Q: An arginine on a strand of the copper chaperone PCu(A)C, from Bradyrhizobium, stands out in a binding site made mostly of loops. That protein is the target, and the binder is a 69-residue minibinder.

The target sequence: MKVSRHLVALLLFTGALQSLPLQAQEVKAGDLVISQAWSRAAPRGAELASSYVTIENKGTAPDRLIGGATDIAEKLQIQQSSMVGGGLTLNPVAGGVTISPGDKVVLAPHGIHLTLSNLKAKMKKGTAVPMTLEFEKAGKITVSFDVLGAASTGPVAPKASAADGSRMKK

The starting binder: SDDAGLTPDEIRMEQVEYLVSLVGTAAFPPGHVFTEKDFLIFKRVLRKNGVDASDEMTRAGFEEFFPAQ

Predicted structure:
């Protein structure tokens, strides 16, 4: 086995890139690519918090997200929320979420999402929370969810301060 | 541990932001245009949910989630 001196120099430069907290990262789980895992911030004692994720199936067989768990909450469920008579109504997604071969499923604020019930700790903006997602085929996969601001609509909103005159007229 | 270094007003503002986003997301479709009537209803809803926030704090949370213009 030969060890090149050029490989030693490359190792010195790549060490700094491994410290990327709070960035949406891709997690590969068998045929699935899990990305853009994020949550809205929620205060201590919140009865409900919402988490979101994107799941792409690059395989040839279907898979299904059937549940999950996290230490930060009593329960994690796949739900769709609505307001009825001034109260939040949680509608379970019966049978889970199917991710067909070649499909990308996006859980988002106005659609299907992950509901955390009865937080045991604050969902603090700027931190990350591990959550285990359970798939019928891929099994249990732990994913780090970036905690964003309570008004966030997704990870890394478009930069408004870009030097291209991004103030748009309608 | 839980609210490291936050003042009571900062904690209260976090609760306002949370409730505004929770109710706003559930009650309105994307692109809904918000009015002062909607704001007044939200202010009442926040208070009914036990958030003792000033009108100024409530408006700040509302405008953060539903930006004007």
């Amino acid at each position: 086995m030969k060890v090149s001196r050029h490989l030693v120099a490359l190792l010195l430069f790549t060490g700094a890139l491994q410290s990327l907290p709070l960035q949406a990262q891709e997690v590969k789980a068998g045929d699935l690519v899990i990305s853009q895992a994020w949550s809205r911030a929620a205060p201590r004692g919140a009865e409900l918090a919402s988490s979101y994720v994107t799941i792409e199936n690059k395989g040839t067989a279907p898979d299904r997200l059937i549940g999950g768990a996290t230490d930060i909450a009593e329960k994690l469920q796949i739900q769709q929320s609505s307001m009825v008579g001034g109260g939040l109504t949680l509608n379970p997604v019966a049978g889970g979420v199917t991710i067909s071969p070649g499909d990308k499923v996006v859980l988002a604020p106005h659609g299907i999402h992950l509901t955390l019930s009865n937080l045991k700790a604050k969902m603090k903006k700027g931190t990350a929370v591990p959550m285990t997602l359970e798939f019928e085929k891929a099994g249990k996969i732990t994913v780090s969810f970036d905690v964003l601001g309570a008004a966030s609509t997704g990870p890394v909103a478009p930069k408004a301060s870009a030097a291209d005159g991004s103030r748009m007229k309608k | 541990s839980d609210d490291a270094g936050l003042t009571p007003d900062e904690i209260r503002m976090e609760q306002v932001e949370y409730l505004v986003s929770l109710v706003g997301t559930a009650a309105f479709p994307p692109g809904h245009v918000f009015t002062e009537k909607d704001f007044l209803i939200f202010k009442r809803v926040l208070r009914k949910n036990g958030v003792d926030a000033s009108d100024e704090m409530t408006r700040a949370g509302f405008e953060e989630f539903f930006p004007a213009q």

How do the two meet?

A: The structures and binding outcomes discussed here are all computed rather than measured. The arginine is Arg40, and it forms a hydrogen bond with Thr25 on the binder's first helix. Along that helix, Tyr18 lies against the target around Pro43 and Leu48, while Ser21 reaches the backbone of target Ala150. The binder's acidic Asp2, Asp3 and Glu14 face the target's Arg44 and Lys122, and its third helix rests on target Ala151. Each round tests one swap against the incumbent, the best design so far.

Q: What does F65N do in the binder's third helix?

A: The modelled interface deteriorates, so the starting design stays. Asn65 still rests against target Ala151, as Phe65 does, but binder Gln15 loses its contact with target Pro43. Trading an aromatic ring for a small polar amide may shift how the binder sits.

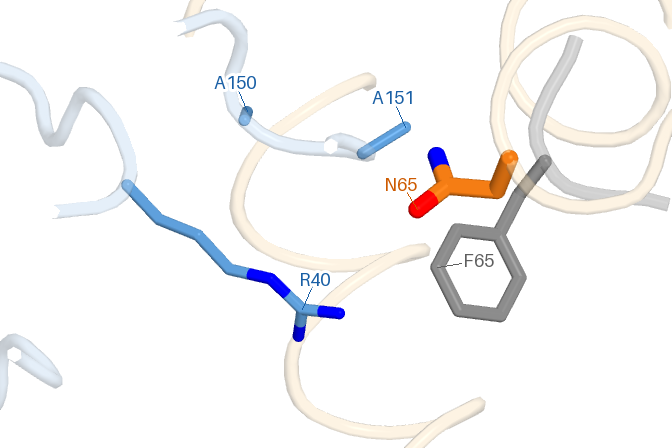
Close-up of F65N, with the old side chain in gray, the new one in orange, and target Arg40, Ala150 and Ala151 in blue. The close-ups each come from a single predicted structure, whose polar contacts are dashed; the text follows the consensus of the predictions, so the two can differ.

Q: And A26S, in the first helix?

A: Here the modelled interface deteriorates, and the swap is dropped. Ala26 only grazes target Ser82 and Leu88, whereas Ser26 presses against Leu88. Closer contact need not help: a hydroxyl beside a leucine may give up water without gaining a hydrogen bond.

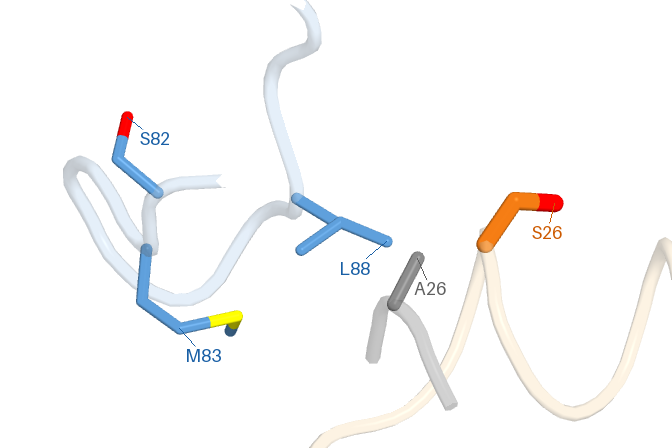
A26S is shown with target Ser82, Met83 and Leu88.

Q: How does D2W fare, in the loop at the binder's N terminus?

A: The modelled interface deteriorates sharply, so Asp2 stays. The aspartate lies against target Arg44 and forms a salt bridge with it. With tryptophan, the binder cannot be placed reliably, plausibly because a bulky neutral ring replaces the charge that suits this basic loop.

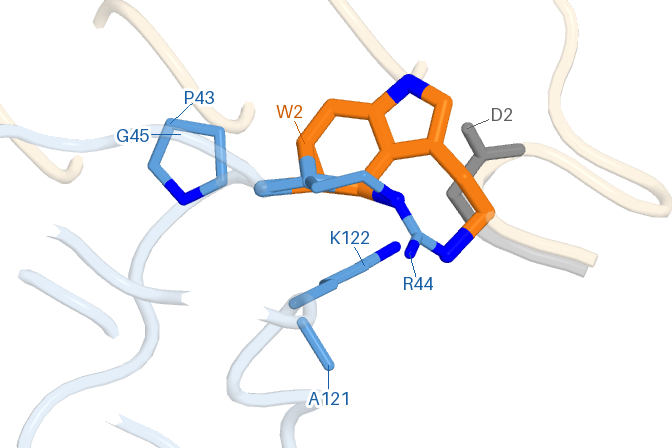
D2W appears with target Pro43, Arg44, Gly45, Ala121 and Lys122.

Q: What about A27L, in the first helix?

A: It brings a large deterioration in the modelled interface and is discarded. Ala27 just brushes target Met83, and the leucine variant has no dependable binding arrangement. There may be too little room for a larger side chain, though so light a contact cannot establish that.

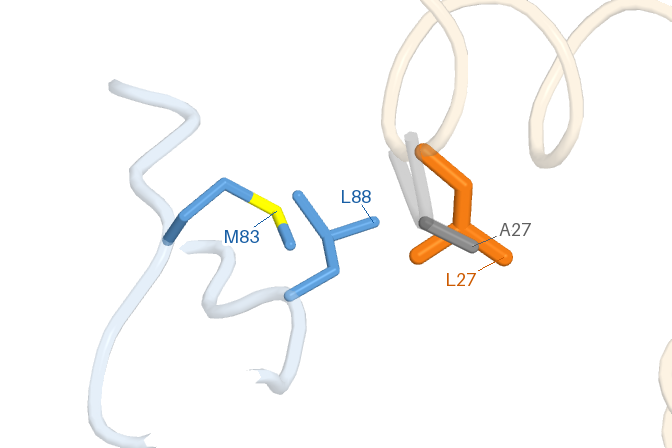
A27L is drawn beside target Met83 and Leu88.

Q: What follows from T25N, on the same helix?

A: The modelled interface deteriorates severely, and Thr25 is retained. Besides its hydrogen bond to target Arg40, the threonine nestles against target Pro109 and His110, and its backbone bonds to His110. The asparagine variant gives no trustworthy placement. Its amide can form hydrogen bonds too, but probably cannot match threonine's compact pairing of hydroxyl and methyl.

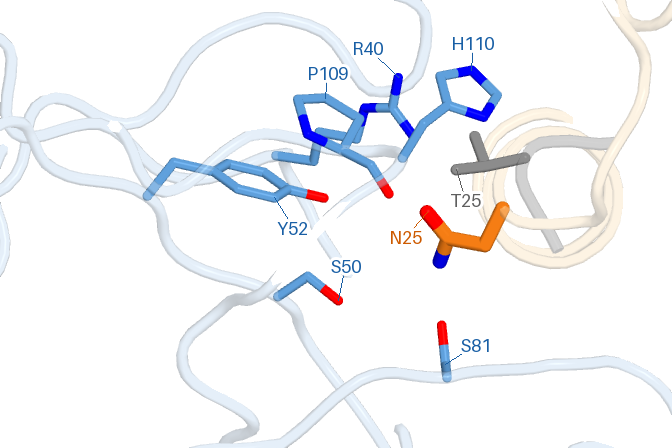
The T25N variant is laid onto the earlier design's pose, with target Arg40, Ser50, Tyr52, Ser81, Pro109 and His110.

Q: And L22I, also in the first helix?

A: The modelled interface is essentially unchanged, so the incumbent stands. Leu22 has no consistent contact with the target, while Ile22 skims target Ser50 and Leu88. Moving the branch of a hydrophobic side chain seems to matter little here.

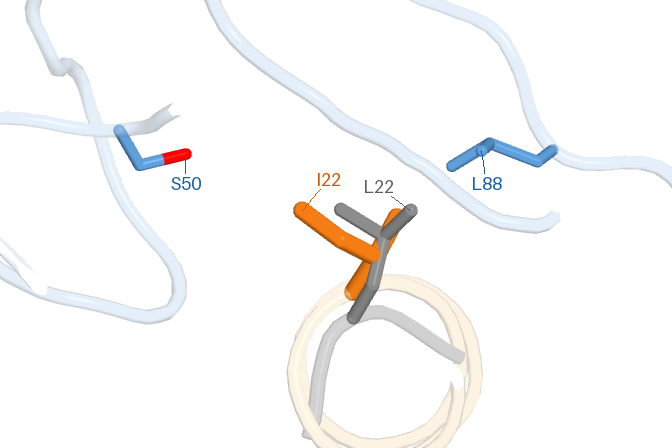
L22I is shown near target Ser50 and Leu88.

Q: What happens with F34P, in the loop after the first helix?

A: The modelled interface improves greatly, and this variant becomes the incumbent. Neither Phe34 nor Pro34 keeps in contact with the target, and binder Phe65 actually loses its packing against target Ala151, so the contacts do not explain the gain. Proline restricts the backbone and might hold the loop in a favorable shape.

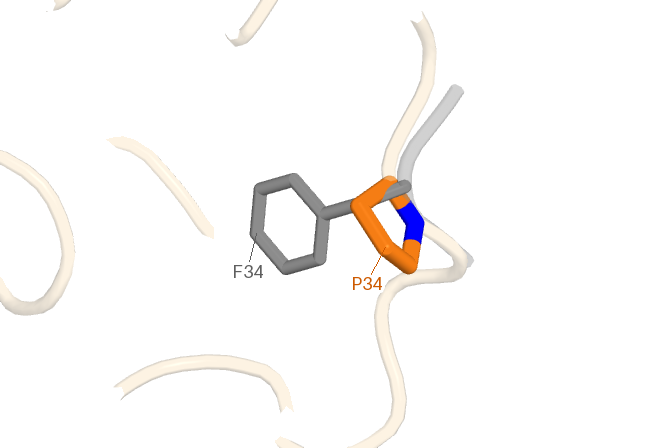
Close-up of F34P, with no target residue near enough to be drawn.

Q: With Pro34 in place, what does S21I do in the first helix?

A: The modelled interface deteriorates steeply, and the swap is rejected. Ser21 makes a hydrogen bond to the backbone of target Ala150, while the isoleucine variant cannot be positioned with confidence. Isoleucine has no hydroxyl and adds branched bulk, either of which could spoil a close approach to that backbone.

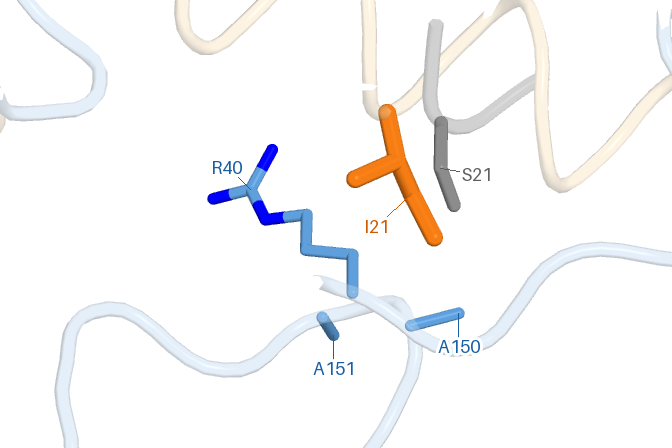
S21I appears with target Arg40, Ala150 and Ala151.

Q: How about Y18L, a turn earlier on that helix?

A: A large deterioration in the modelled interface follows, so Tyr18 remains. The tyrosine spreads across target Ala42, Pro43, Ala46 and Leu48 and forms a hydrogen bond with the Leu48 backbone. No reliable complex emerges with leucine. Although hydrophobic, it is probably too short to cover that patch, and its side chain cannot supply the bond.

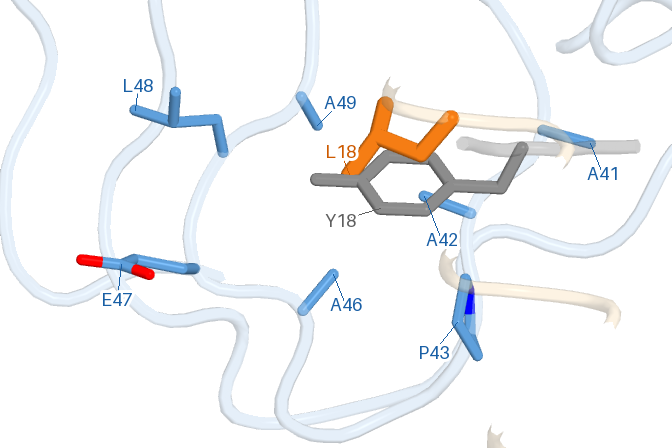
Y18L is drawn among target residues including Ala42, Pro43, Ala46 and Leu48.

Q: What comes of E64L, in the third helix?

A: The modelled interface holds about level, and the incumbent keeps Glu64. Both side chains lean on target Ala151. That contact apparently needs only some hydrocarbon, which the stem of glutamate supplies about as well as leucine.

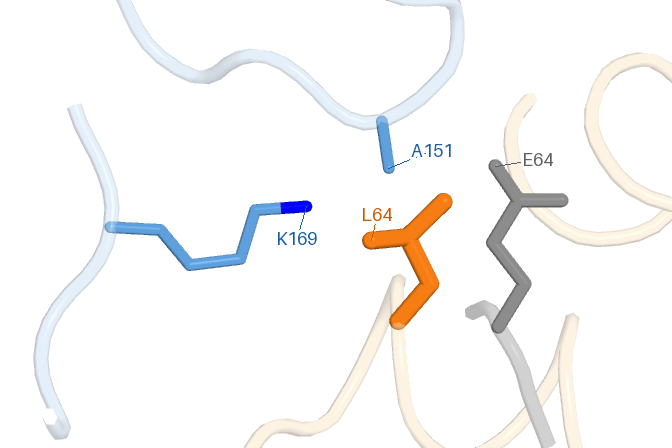
E64L is shown with target Ala151 and Lys169.

Q: And E14Q, in the first helix?

A: In this round the modelled interface deteriorates, so Glu14 stays. Its salt bridge with target Lys122 becomes a hydrogen bond from Gln14, and binder Leu22 gains a contact with target Leu88 that does not make up the difference. Since glutamine is nearly the same shape, the missing charge is the likely cause.

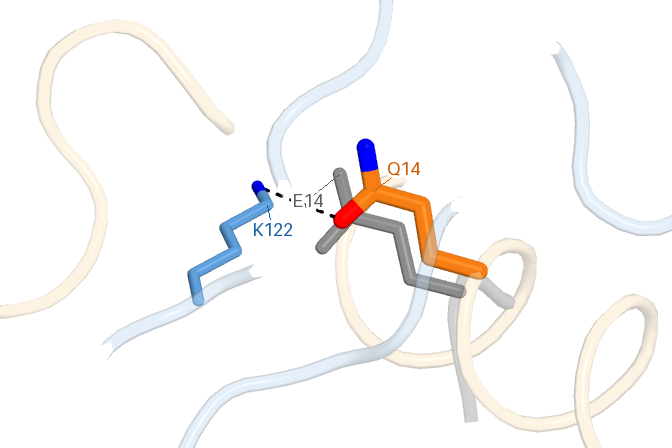
E14Q appears beside target Lys122.

Q: What does P67S do, near the end of the third helix?

A: The modelled interface improves, and Ser67 joins Pro34 in the incumbent. Neither proline nor serine makes a lasting target contact here, but the neighbors change. Binder Ala68 now rests on target Ala151 and binder Gln69 bonds to its backbone, while Glu64 loses its packing there. Removing proline may let the helix end settle against this target loop.

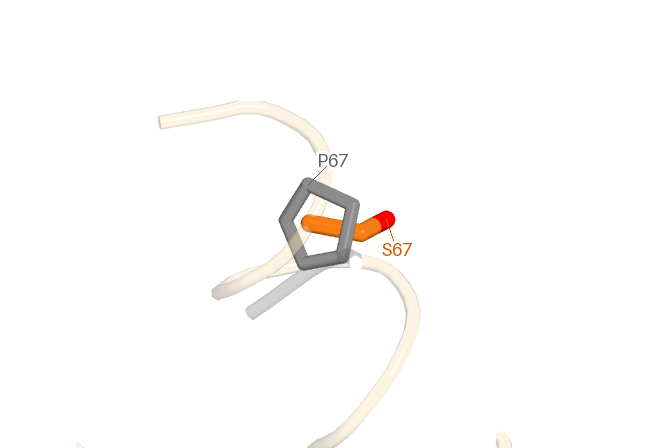
Close-up of P67S, with no target residue close enough to appear.

Q: How does T25D fare, back in the first helix?

A: The modelled interface deteriorates, and threonine is kept. Asp25 forms a salt bridge with target Arg40 and preserves the backbone bond to target His110, but the packing against Pro109 and His110 goes, as does binder Gln15's contact with target Pro43. The charge may explain why aspartate costs less than asparagine, yet neither seems to replace threonine's fit.

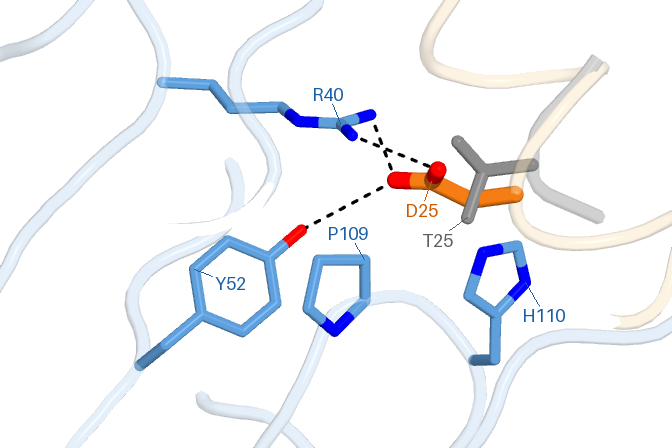
T25D is drawn with target Arg40, Tyr52, Pro109 and His110.

Q: What about F65R, in the third helix?

A: The modelled interface deteriorates drastically, so the swap is set aside. In the incumbent, Phe65 only brushes target Ala151, yet the arginine variant has no reliable placement. Since asparagine also does worse here, the hydrophobic ring may support the binder's own packing. A positive charge could also be unwelcome near this basic site.

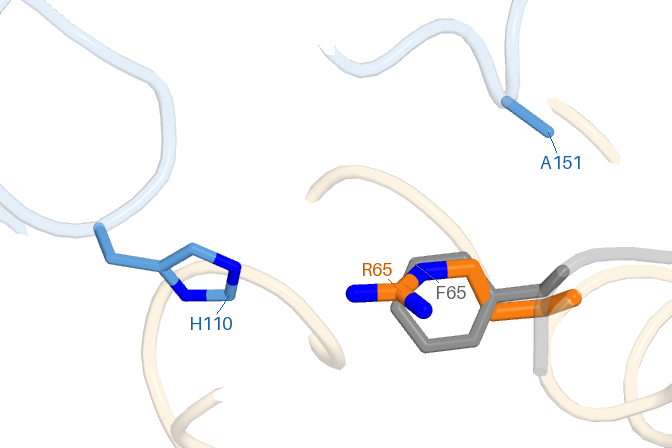
F65R is shown with target His110 and Ala151.

Q: And P30N, in the loop after the first helix?

A: There is no real change in the modelled interface, and Pro30 stays. Proline and asparagine both lie against target His110, which suggests that this contact does not depend on the proline ring.

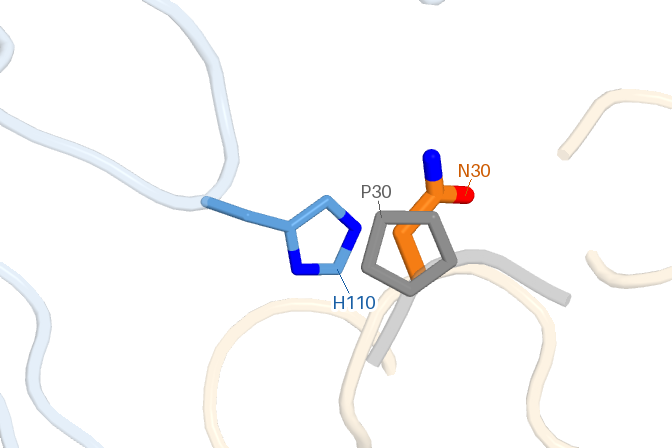
P30N appears next to target His110.

Q: What happens with F62I, in the third helix?

A: The modelled interface improves, and the swap enters the incumbent. Neither Phe62 nor Ile62 consistently reaches the target, but binder Ser21 gains a hydrogen bond to target Arg40. A smaller hydrophobic side chain may adjust the packing between the binder's helices and so reposition the serine.

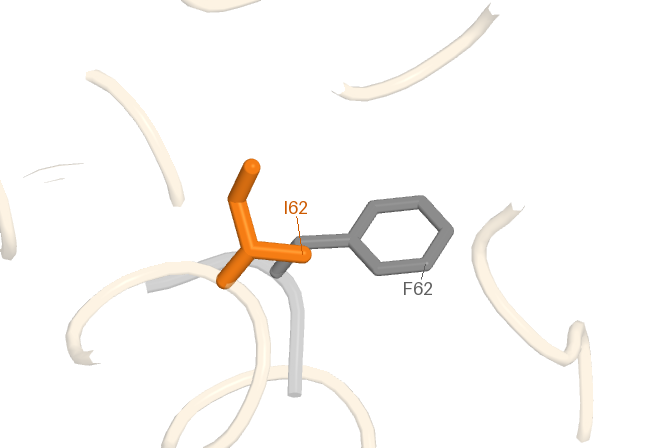
Close-up of F62I, with no target residue within drawing range.

Q: Which design comes out best overall?

A: The one carrying F34P, P67S and F62I, whose modelled interface is confidently placed and greatly improved over the start.

Its sequence: SDDAGLTPDEIRMEQVEYLVSLVGTAAFPPGHVPTEKDFLIFKRVLRKNGVDASDEMTRAGIEEFFSAQ

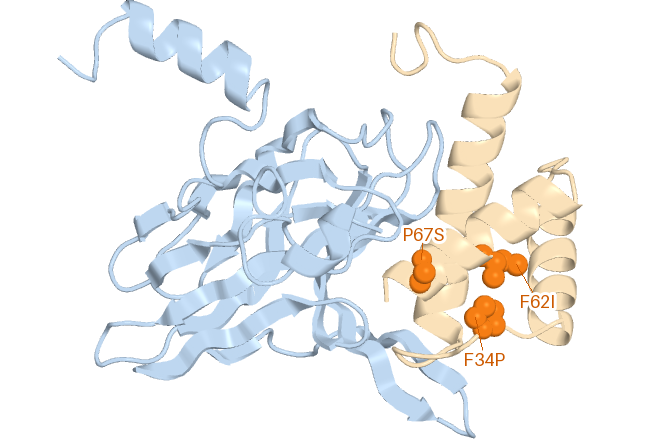
The whole final complex, with the target in pale blue, the binder in pale orange, and the side chains changed by F34P, F62I and P67S as orange spheres.

Q: What, then, does this target want from a binder?

A: The predictions favor a first helix carrying Tyr18, an aromatic ring with a hydroxyl, for the target patch around Pro43 and Leu48. They favor small hydroxyl side chains nearby: Ser21 for target Arg40 and Ala150, and Thr25 for target Arg40 and His110. They also prefer acids at binder positions 2 and 14, facing target Arg44 and Lys122, although in the final model Asp2 uses packing and hydrogen bonds while Asp3 and Glu14 supply the salt bridges.

Behind those contacts, they favor Pro34, Ile62 and Ser67, which probably act through the binder's shape. Binder positions 22, 30 and 64 tolerate the swaps tried. What the predictions advise against in the binder is bulk at 21 or 27, serine at 26, leucine at 18, asparagine or aspartate at 25, a polar or charged replacement for Phe65, and removal of the acids that face the target's basic loops.